The target was an Asp23/Gls24 family envelope stress response protein from Chloroflexota, and the sequence used may be only one domain of it.

Target sequence: MASTVFSKKGVGDGVRIEVQDNIALIDLHLIFKQDVNIREVSRNVQQNVTRAIQETVGMDVAEVNVHIEDIDYSNPV

Starting nanobody, numbered like the target sequentially along the chain shown: QVQLVESGGGLVQAGGSLRLSCAASGIDLVGYVRAWYRQDPGKQRALVARILVGGSTKYDDSVKGRFTISRDNAKNTVHLQMNSLKPEDTAVYYCNAANGRNKENYWGQGTQVTVSS

Backbone model:
Amino acid sequence: MASTVFSKKGVGDGVRIEVQDNIALIDLHLIFKQDVNIREVSRNVQQNVTRAIQETVGMDVAEVNVHIEDIDYSNPV
Amino acid sequence: QVQLVESGGGLVQAGGSLRLSCAASGIDLVGYVRAWYRQDPGKQRALVARILVGGSTKYDDSVKGRFTISRDNAKNTVHLQMNSLKPEDTAVYYCNAANGRNKENYWGQGTQVTVSS
Repeated sequence: MASTVFSKKGVGDGVRIEVQDNIALIDLHLIFKQDVNIREVSRNVQQNVTRAIQETVGMDVAEVNVHIEDIDYSNPV
Repeated sequence: QVQLVESGGGLVQAGGSLRLSCAASGIDLVGYVRAWYRQDPGKQRALVARILVGGSTKYDDSVKGRFTISRDNAKNTVHLQMNSLKPEDTAVYYCNAANGRNKENYWGQGTQVTVSS
């Protein structure tokens, strides 16, 4: 079993990727603004990350977890 | 509350087809491994087919070429197209959504498939 961890600088937590048998398992740690559709945005991020791993790394993706770390109320609505 | 609801089971003659559907509420299946299992009396549930988030599929050898697993992320569903059915395909079929890293493992209540000769 191989593990690869990616971290994303900024407001949200990063992307964590674990590799098992050449298949990626992805954890996303996200911060959402209060005025977004969390379900829709989460789905889009999961699909985009999945596509990026497949196209850039050439690896299949088994699971994608989204962890909502916070909701940011400080920015314009 | 997470709920998986199967539909599409029933009685069919050998050589026929059925399409099983599973709709989820309370979770978004896009990040989950989706699968169909079967259970024979007195046995543990056995994997029939599964589809990964990235779209890769795996099938039990006994159903390859006859069954096709598919999904619809927009409708939050997973499906099993069952063609060229045989009496040995008779079982209760369960929808499963799993994410092992998050210790999530959800099951439907099962749907009976009966194939008569």

Nothing here was tested at the bench: the structures, and every effect on binding, were computed by a model.

The first design carried the swap V53T in CDR2 of the starting nanobody, which served as the reference. It was neither a better nor a poorer predicted binder, and the reference stayed as it was. The binder's Val53 had lain against the target's Thr50, Val61, Ala62, Glu63 and Val64, with backbone-to-backbone hydrogen bonds to Val61 and Ala62. Thr53 kept both of those bonds and added one from its side chain to the backbone of Ala62, but touched only Thr50 and Val61 otherwise. Threonine is close to valine in size, so the new polar contact may have offset the lost packing.

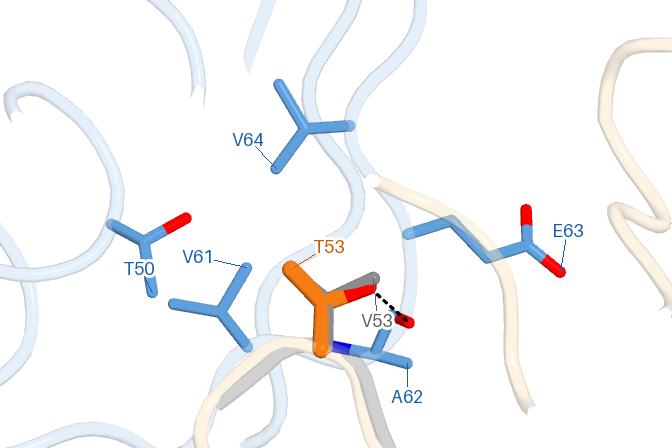
Close-up of V53T, with the old side chain in gray, the new one in orange and the target's Thr50, Val61, Ala62, Glu63 and Val64 in blue. These views use one predicted model apiece and draw its polar contacts as dashes; the discussion ignores those that don't recur across predictions.

Y32K, in CDR1, was the swap in the second design. This was a far better predicted binder than the starting nanobody, and with Lys32 it became the new reference. The contacts did not account for so large an effect. The binder's Tyr32 had made no lasting contact with the target, and Lys32 came only marginally close to the target's Ala62. The swap did replace a large aromatic side chain with a flexible, positively charged one, but how that helped could not be read from the interface.

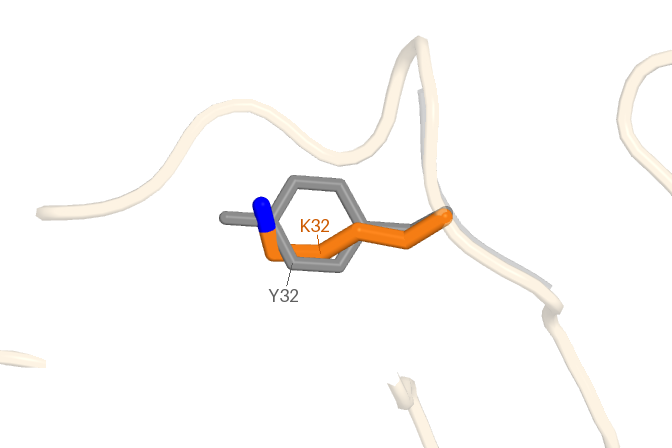
Close-up of Y32K, where no target residue lies close enough to be drawn.

Two CDR1 swaps, D28Y and V30N, were then made together. The result was a poorer predicted binder, so neither was carried forward. In the reference, the binder's Asp28 formed a salt bridge with the target's Arg43, while Val30 packed against the same arginine. Tyr28 rested on Arg39 instead and Asn30 stayed against Arg43, but the salt bridge was gone, as was a hydrogen bond from the backbone of the binder's Asn73 to Arg43. Losing a negative charge beside arginines probably hurt, though the two swaps could not be judged separately.

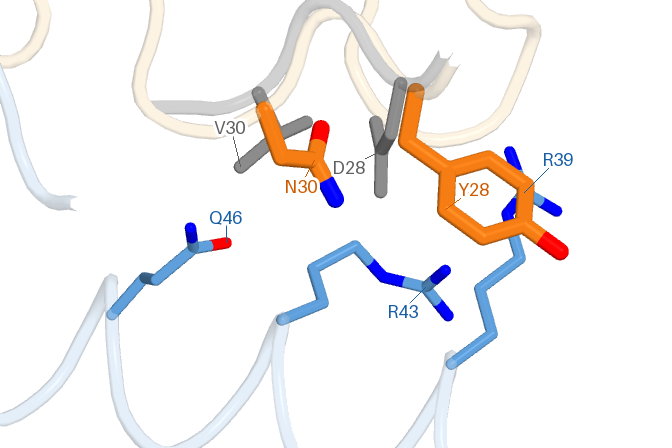
Close-up of D28Y and V30N, with the target's Arg39, Arg43 and Gln46.

Another pair joined V30M in CDR1 to A98S in CDR3. Together they gave a better predicted binder, and both were kept in the new reference. Where the binder's Val30 had packed only on the target's Arg43, Met30 also covered Gln46 and Gln47, and its backbone hydrogen-bonded to Gln46. Position 98 had no lasting target contact before or after. The longer, flexible methionine was therefore the likelier source of the gain, but Ser98 was never tested apart from it.

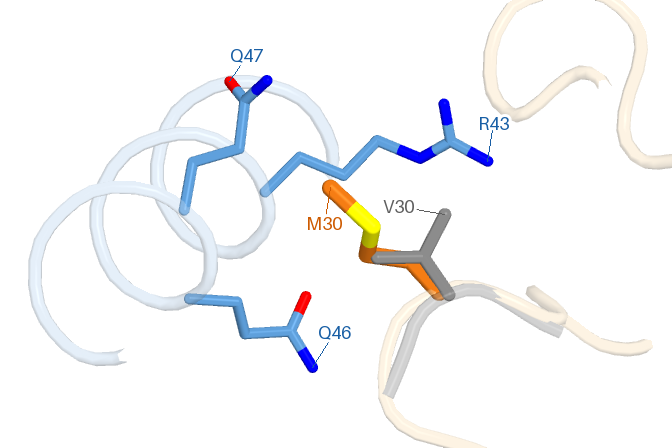
Close-up of V30M, with the target's Arg43, Gln46 and Gln47.

With D28F, position 28 in CDR1 was changed on its own. The design was a far poorer predicted binder, and the reference kept its aspartate. There, the binder's Asp28 formed salt bridges with both Arg39 and Arg43 of the target. Phe28 could only pack on Arg39, and the backbone hydrogen bond from the binder's Asn73 to Arg43 disappeared as well. An uncharged ring cannot replace a carboxylate's attraction to two arginines, which probably explains much of the loss.

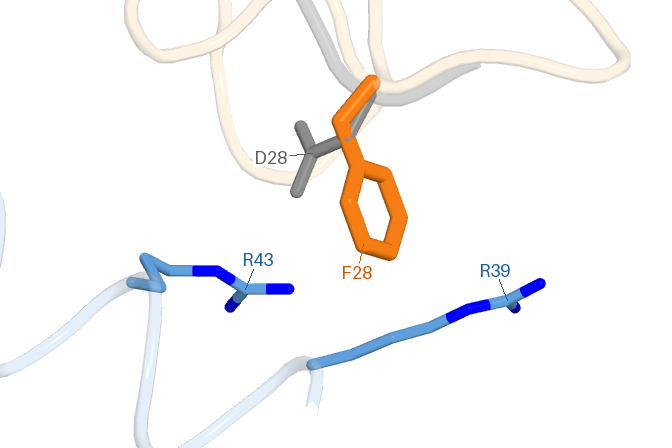
Close-up of D28F, with the target's Arg39 and Arg43.

G31Y placed a large aromatic residue in the middle of CDR1. It made a far poorer predicted binder, and Gly31 remained in the reference. That glycine had paired with the target's Val64 through a backbone-to-backbone hydrogen bond. The model could not place the tyrosine variant reliably, so its contacts could not be compared. A plausible reading is that there was little room for a bulky side chain so close to the target.

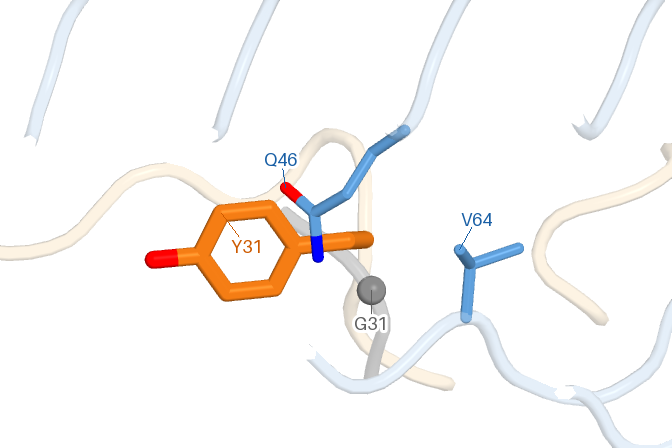
Close-up of G31Y, with the target's Gln46 and Val64.

M30E, also in CDR1, exchanged a greasy side chain for an acidic one. The outcome was a far poorer predicted binder, and Met30 stayed. Glu30 did gain a salt bridge with the target's Arg43 and a hydrogen bond to Gln47. Against that, it lost the packing on Gln46 and the backbone hydrogen bond to the same residue, and the binder's Asn73 again lost its backbone hydrogen bond to Arg43. The new charge pair apparently did not repay the loss of methionine's broader cover.

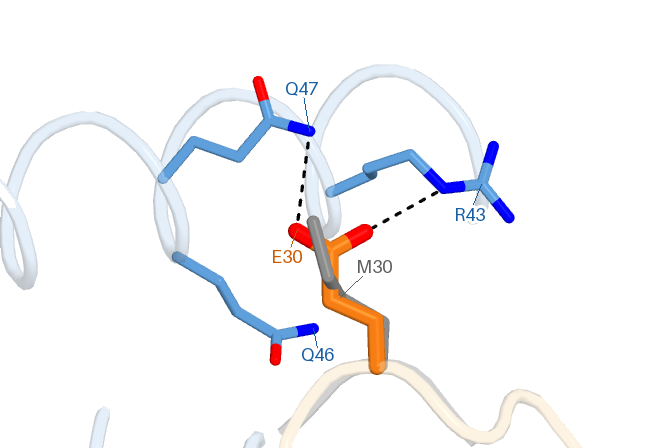
Close-up of M30E, with the target's Arg43, Gln46 and Gln47.

In CDR3, the swap G100I gave the binder a branched hydrophobic side chain where it had none. This design was a better predicted binder, and Ile100 joined the reference. The backbone hydrogen bond from position 100 to the target's Glu63 survived, while the new side chain packed on Leu25. The neighbouring Arg101 of the binder also came to rest against the target's Asp27. Hydrophobic contact with Leu25, gained without giving up the backbone bond, probably contributed.

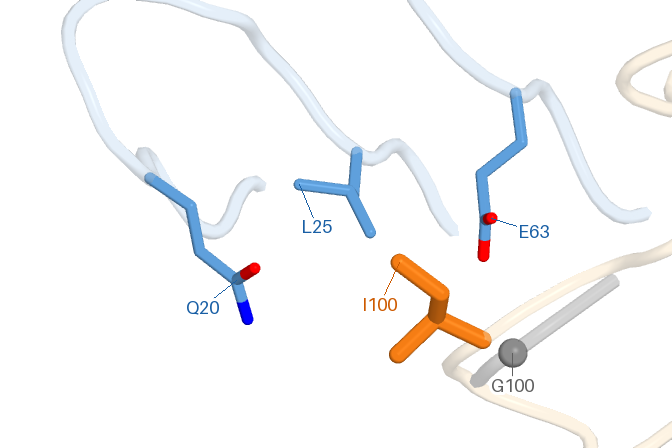
Close-up of G100I, with the target's Gln20, Leu25 and Glu63.

G54D altered a CDR2 glycine. It yielded a far poorer predicted binder, and the glycine was retained. The binder's Gly54 met the target entirely through its backbone, hydrogen-bonding to Gln54 and, backbone to backbone, to Val61. No dependable placement was obtained for the aspartate variant, so the fate of those bonds was unknown. Any side chain here may have crowded a site that glycine fitted closely.

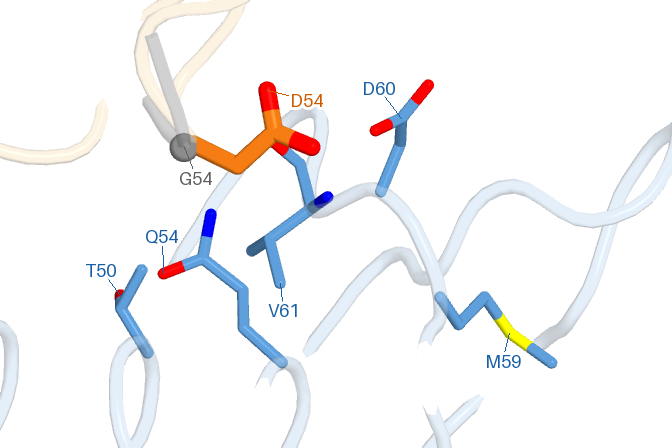
Close-up of G54D, the variant laid onto the earlier design's pose, with the target's Thr50, Gln54, Met59, Asp60 and Val61.

V53I returned to the CDR2 position first changed to threonine. It was a poorer predicted binder, and Val53 was kept. Ile53 added packing on the target's Val64 to that on Val61, Ala62 and Glu63, and the binder's Leu52 newly touched Val61. However, position 53 kept its backbone hydrogen bond only to Ala62, losing the one to Val61, and the binder's Asn99 no longer packed on Glu63. The larger side chain may have disturbed the backbone pairing, which threonine had left intact.

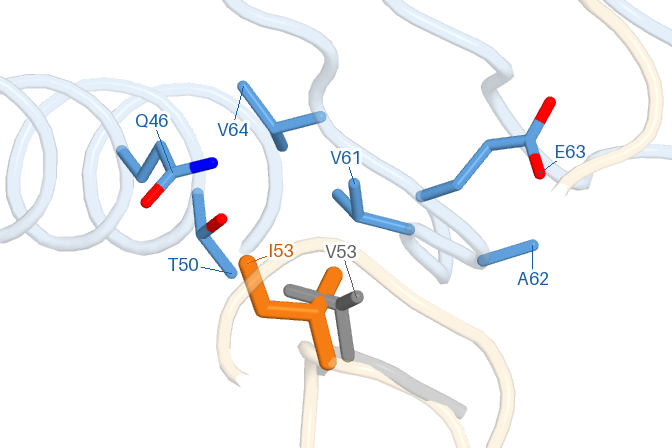
Close-up of V53I, with the target's Gln46, Thr50, Val61, Ala62, Glu63 and Val64.

G31T tested a smaller side chain than tyrosine at the CDR1 glycine. Even so, it was a far poorer predicted binder, and the reference did not change. The backbone bond to the target's Val64 was lost, leaving Thr31 with only slight contact with Gln46, Glu63 and Val64. Elsewhere on the binder, Val33 came away from Ala62 and Arg101 from Glu63, although Ser56 now packed on Asp60 and Asn102 hydrogen-bonded to Asn65. Even this modest bulk seemed too much beside Val64.

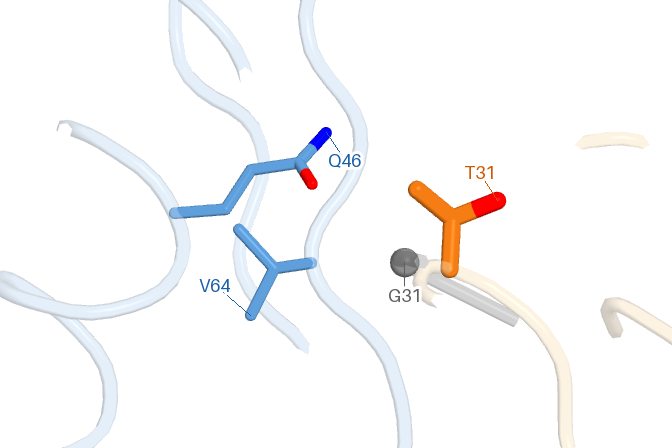
Close-up of G31T, with the target's Gln46 and Val64.

G54M put a long, uncharged side chain at the CDR2 glycine. The design was a far poorer predicted binder, and Gly54 was kept. As with aspartate, the model gave no trustworthy placement, so the backbone bonds to the target's Gln54 and Val61 could not be followed. Since a charged and an uncharged replacement fared alike, added size was a likelier problem than charge.

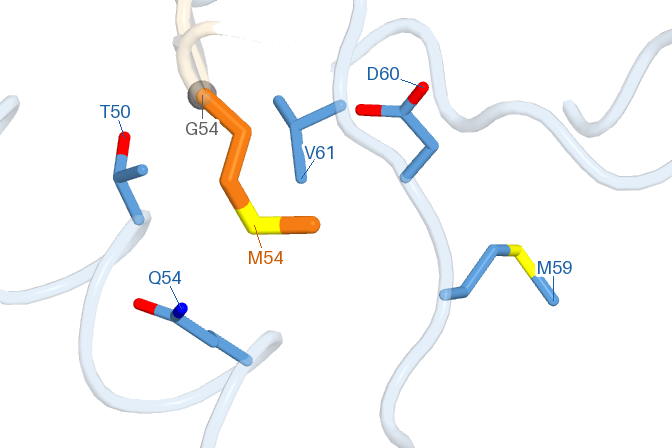
Close-up of G54M, with the target's Thr50, Gln54, Met59, Asp60 and Val61.

G31A in CDR1 was paired with N99L in CDR3. The pair gave a far poorer predicted binder, and neither swap was adopted. Ala31 preserved the backbone bond to the target's Val64. Leu99 packed on Glu63 and Asn65 but gave up the hydrogen bond that the binder's Asn99 had made to Asn65. Further off, the binder's Asp28 lost its salt bridge with Arg39, and Arg101 its packing on Asp27 and Glu63. Leucine's inability to replace the polar contact may have mattered, but the pair left each swap's share unknown.

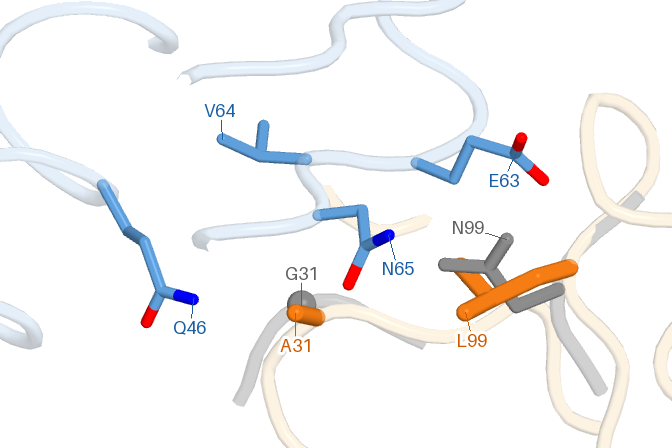
Close-up of G31A and N99L, with the target's Gln46, Glu63, Val64 and Asn65.

D28E in CDR1 was combined with N99E in CDR3. This design was a poorer predicted binder, and the reference stood. Glu28 held both salt bridges, to the target's Arg39 and Arg43, and also packed on Arg39. Glu99 kept contact with Asn65 but lost the hydrogen bond to it and the packing on Glu63. The binder's Val53 and Ile100 gained contacts with Thr50 and Glu63, while Arg101 and Asn102 lost packing on Glu63 and Asn65. Repulsion between Glu99 and the target's Glu63 was a possible cause, though not an isolated one.

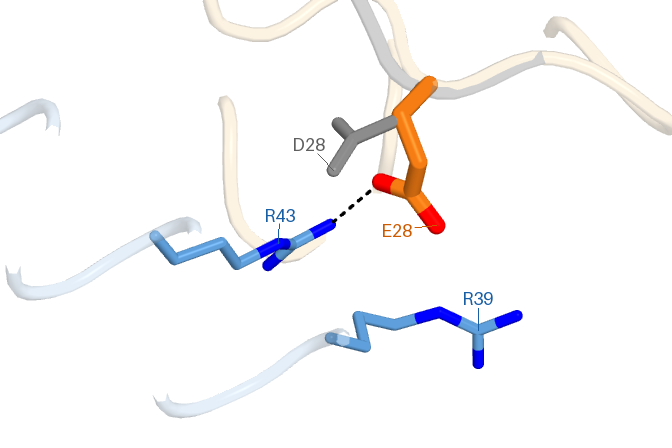
Close-up of D28E, with the target's Arg39 and Arg43.

M30Y in CDR1 and N102Q in CDR3 were introduced together. They produced a poorer predicted binder, and both were dropped. The contacts offered little explanation. Tyr30 packed on the target's Arg43, Gln46 and Gln47 just as Met30 had, and Gln102 kept Asn102's packing on Asn65 and hydrogen bond to His67. The only other change was that the target's Val61 was now packed by the binder's Leu52 rather than Val53.

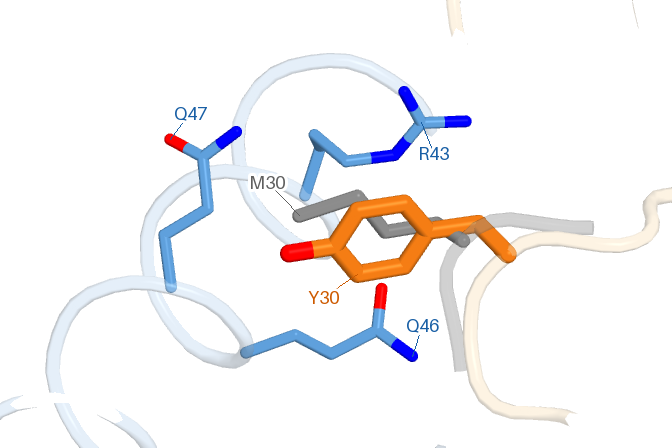
Close-up of M30Y, with the target's Arg43, Gln46 and Gln47.

N102Y placed an aromatic residue in CDR3. As a predicted binder it was on a par with the reference, which was left unchanged. Tyr102 kept the hydrogen bond to the target's His67, added one to Asp27, and packed on Asp27, Asn65 and His67. The binder's Asn76 also gained a hydrogen bond to Arg43. In exchange, Asn99 lost its packing on Glu63, and Arg101 its packing on Leu25 and Glu63. These gains and losses may have roughly cancelled.

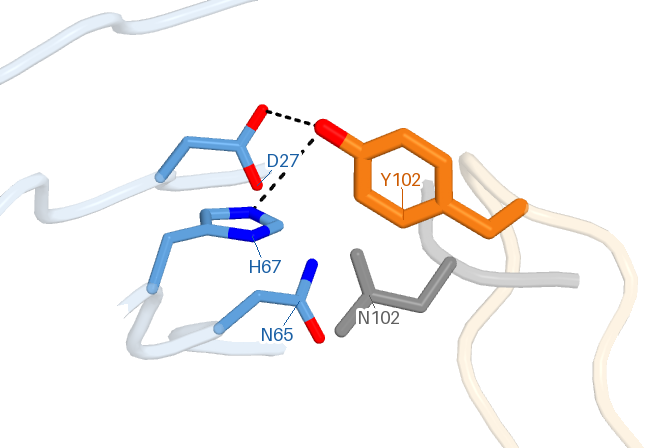
Close-up of N102Y, with the target's Asp27, Asn65 and His67.

The best design was thus the reference carrying V30M, Y32K, A98S and G100I, a far better predicted binder than the starting nanobody.

Final nanobody: QVQLVESGGGLVQAGGSLRLSCAASGIDLMGKVRAWYRQDPGKQRALVARILVGGSTKYDDSVKGRFTISRDNAKNTVHLQMNSLKPEDTAVYYCNASNIRNKENYWGQGTQVTVSS

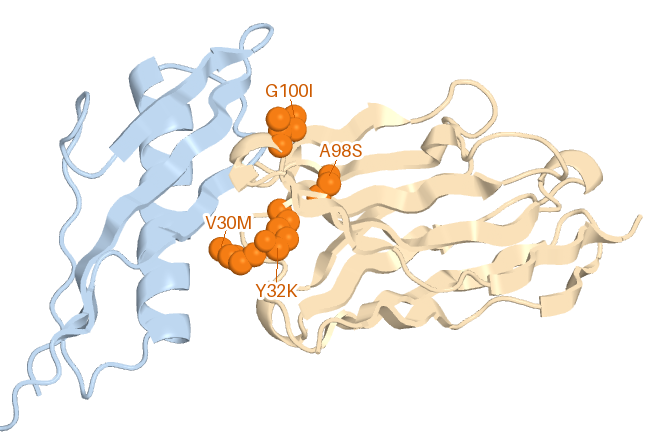
The whole final complex, with the target in pale blue, the binder in pale orange and the side chains that differ from the start as orange spheres.

Taken together, the predictions favoured a binder that put an acid at position 28, facing the target's Arg39 and Arg43. Aspartate served there, and the aromatic replacements came out poorer; glutamate kept the salt bridges, but was tried only alongside N99E. At position 30 they favoured methionine, lying across Arg43, Gln46 and Gln47, over glutamate and, less certainly, over asparagine and tyrosine, which were tested only in pairs.

Positions 31 and 54 were best left as glycine, where the backbone met Val64 in one case and Gln54 and Val61 in the other. Tyrosine and threonine at 31, and aspartate and methionine at 54, were all to be avoided; alanine at 31 was never tested alone. Position 53 suited a side chain the size of valine or threonine, and isoleucine was too much.

In CDR3, a hydrophobic residue at 100 was favoured against Leu25. Asn99 bonded to Asn65, and its two replacements appeared only in poorer pairs. Arg101, never varied, formed salt bridges with Glu18 and Asp27 and was worth keeping. Position 102 accepted asparagine or tyrosine near Asn65 and His67. Lysine at 32 was strongly favoured over tyrosine, for reasons the contacts did not show.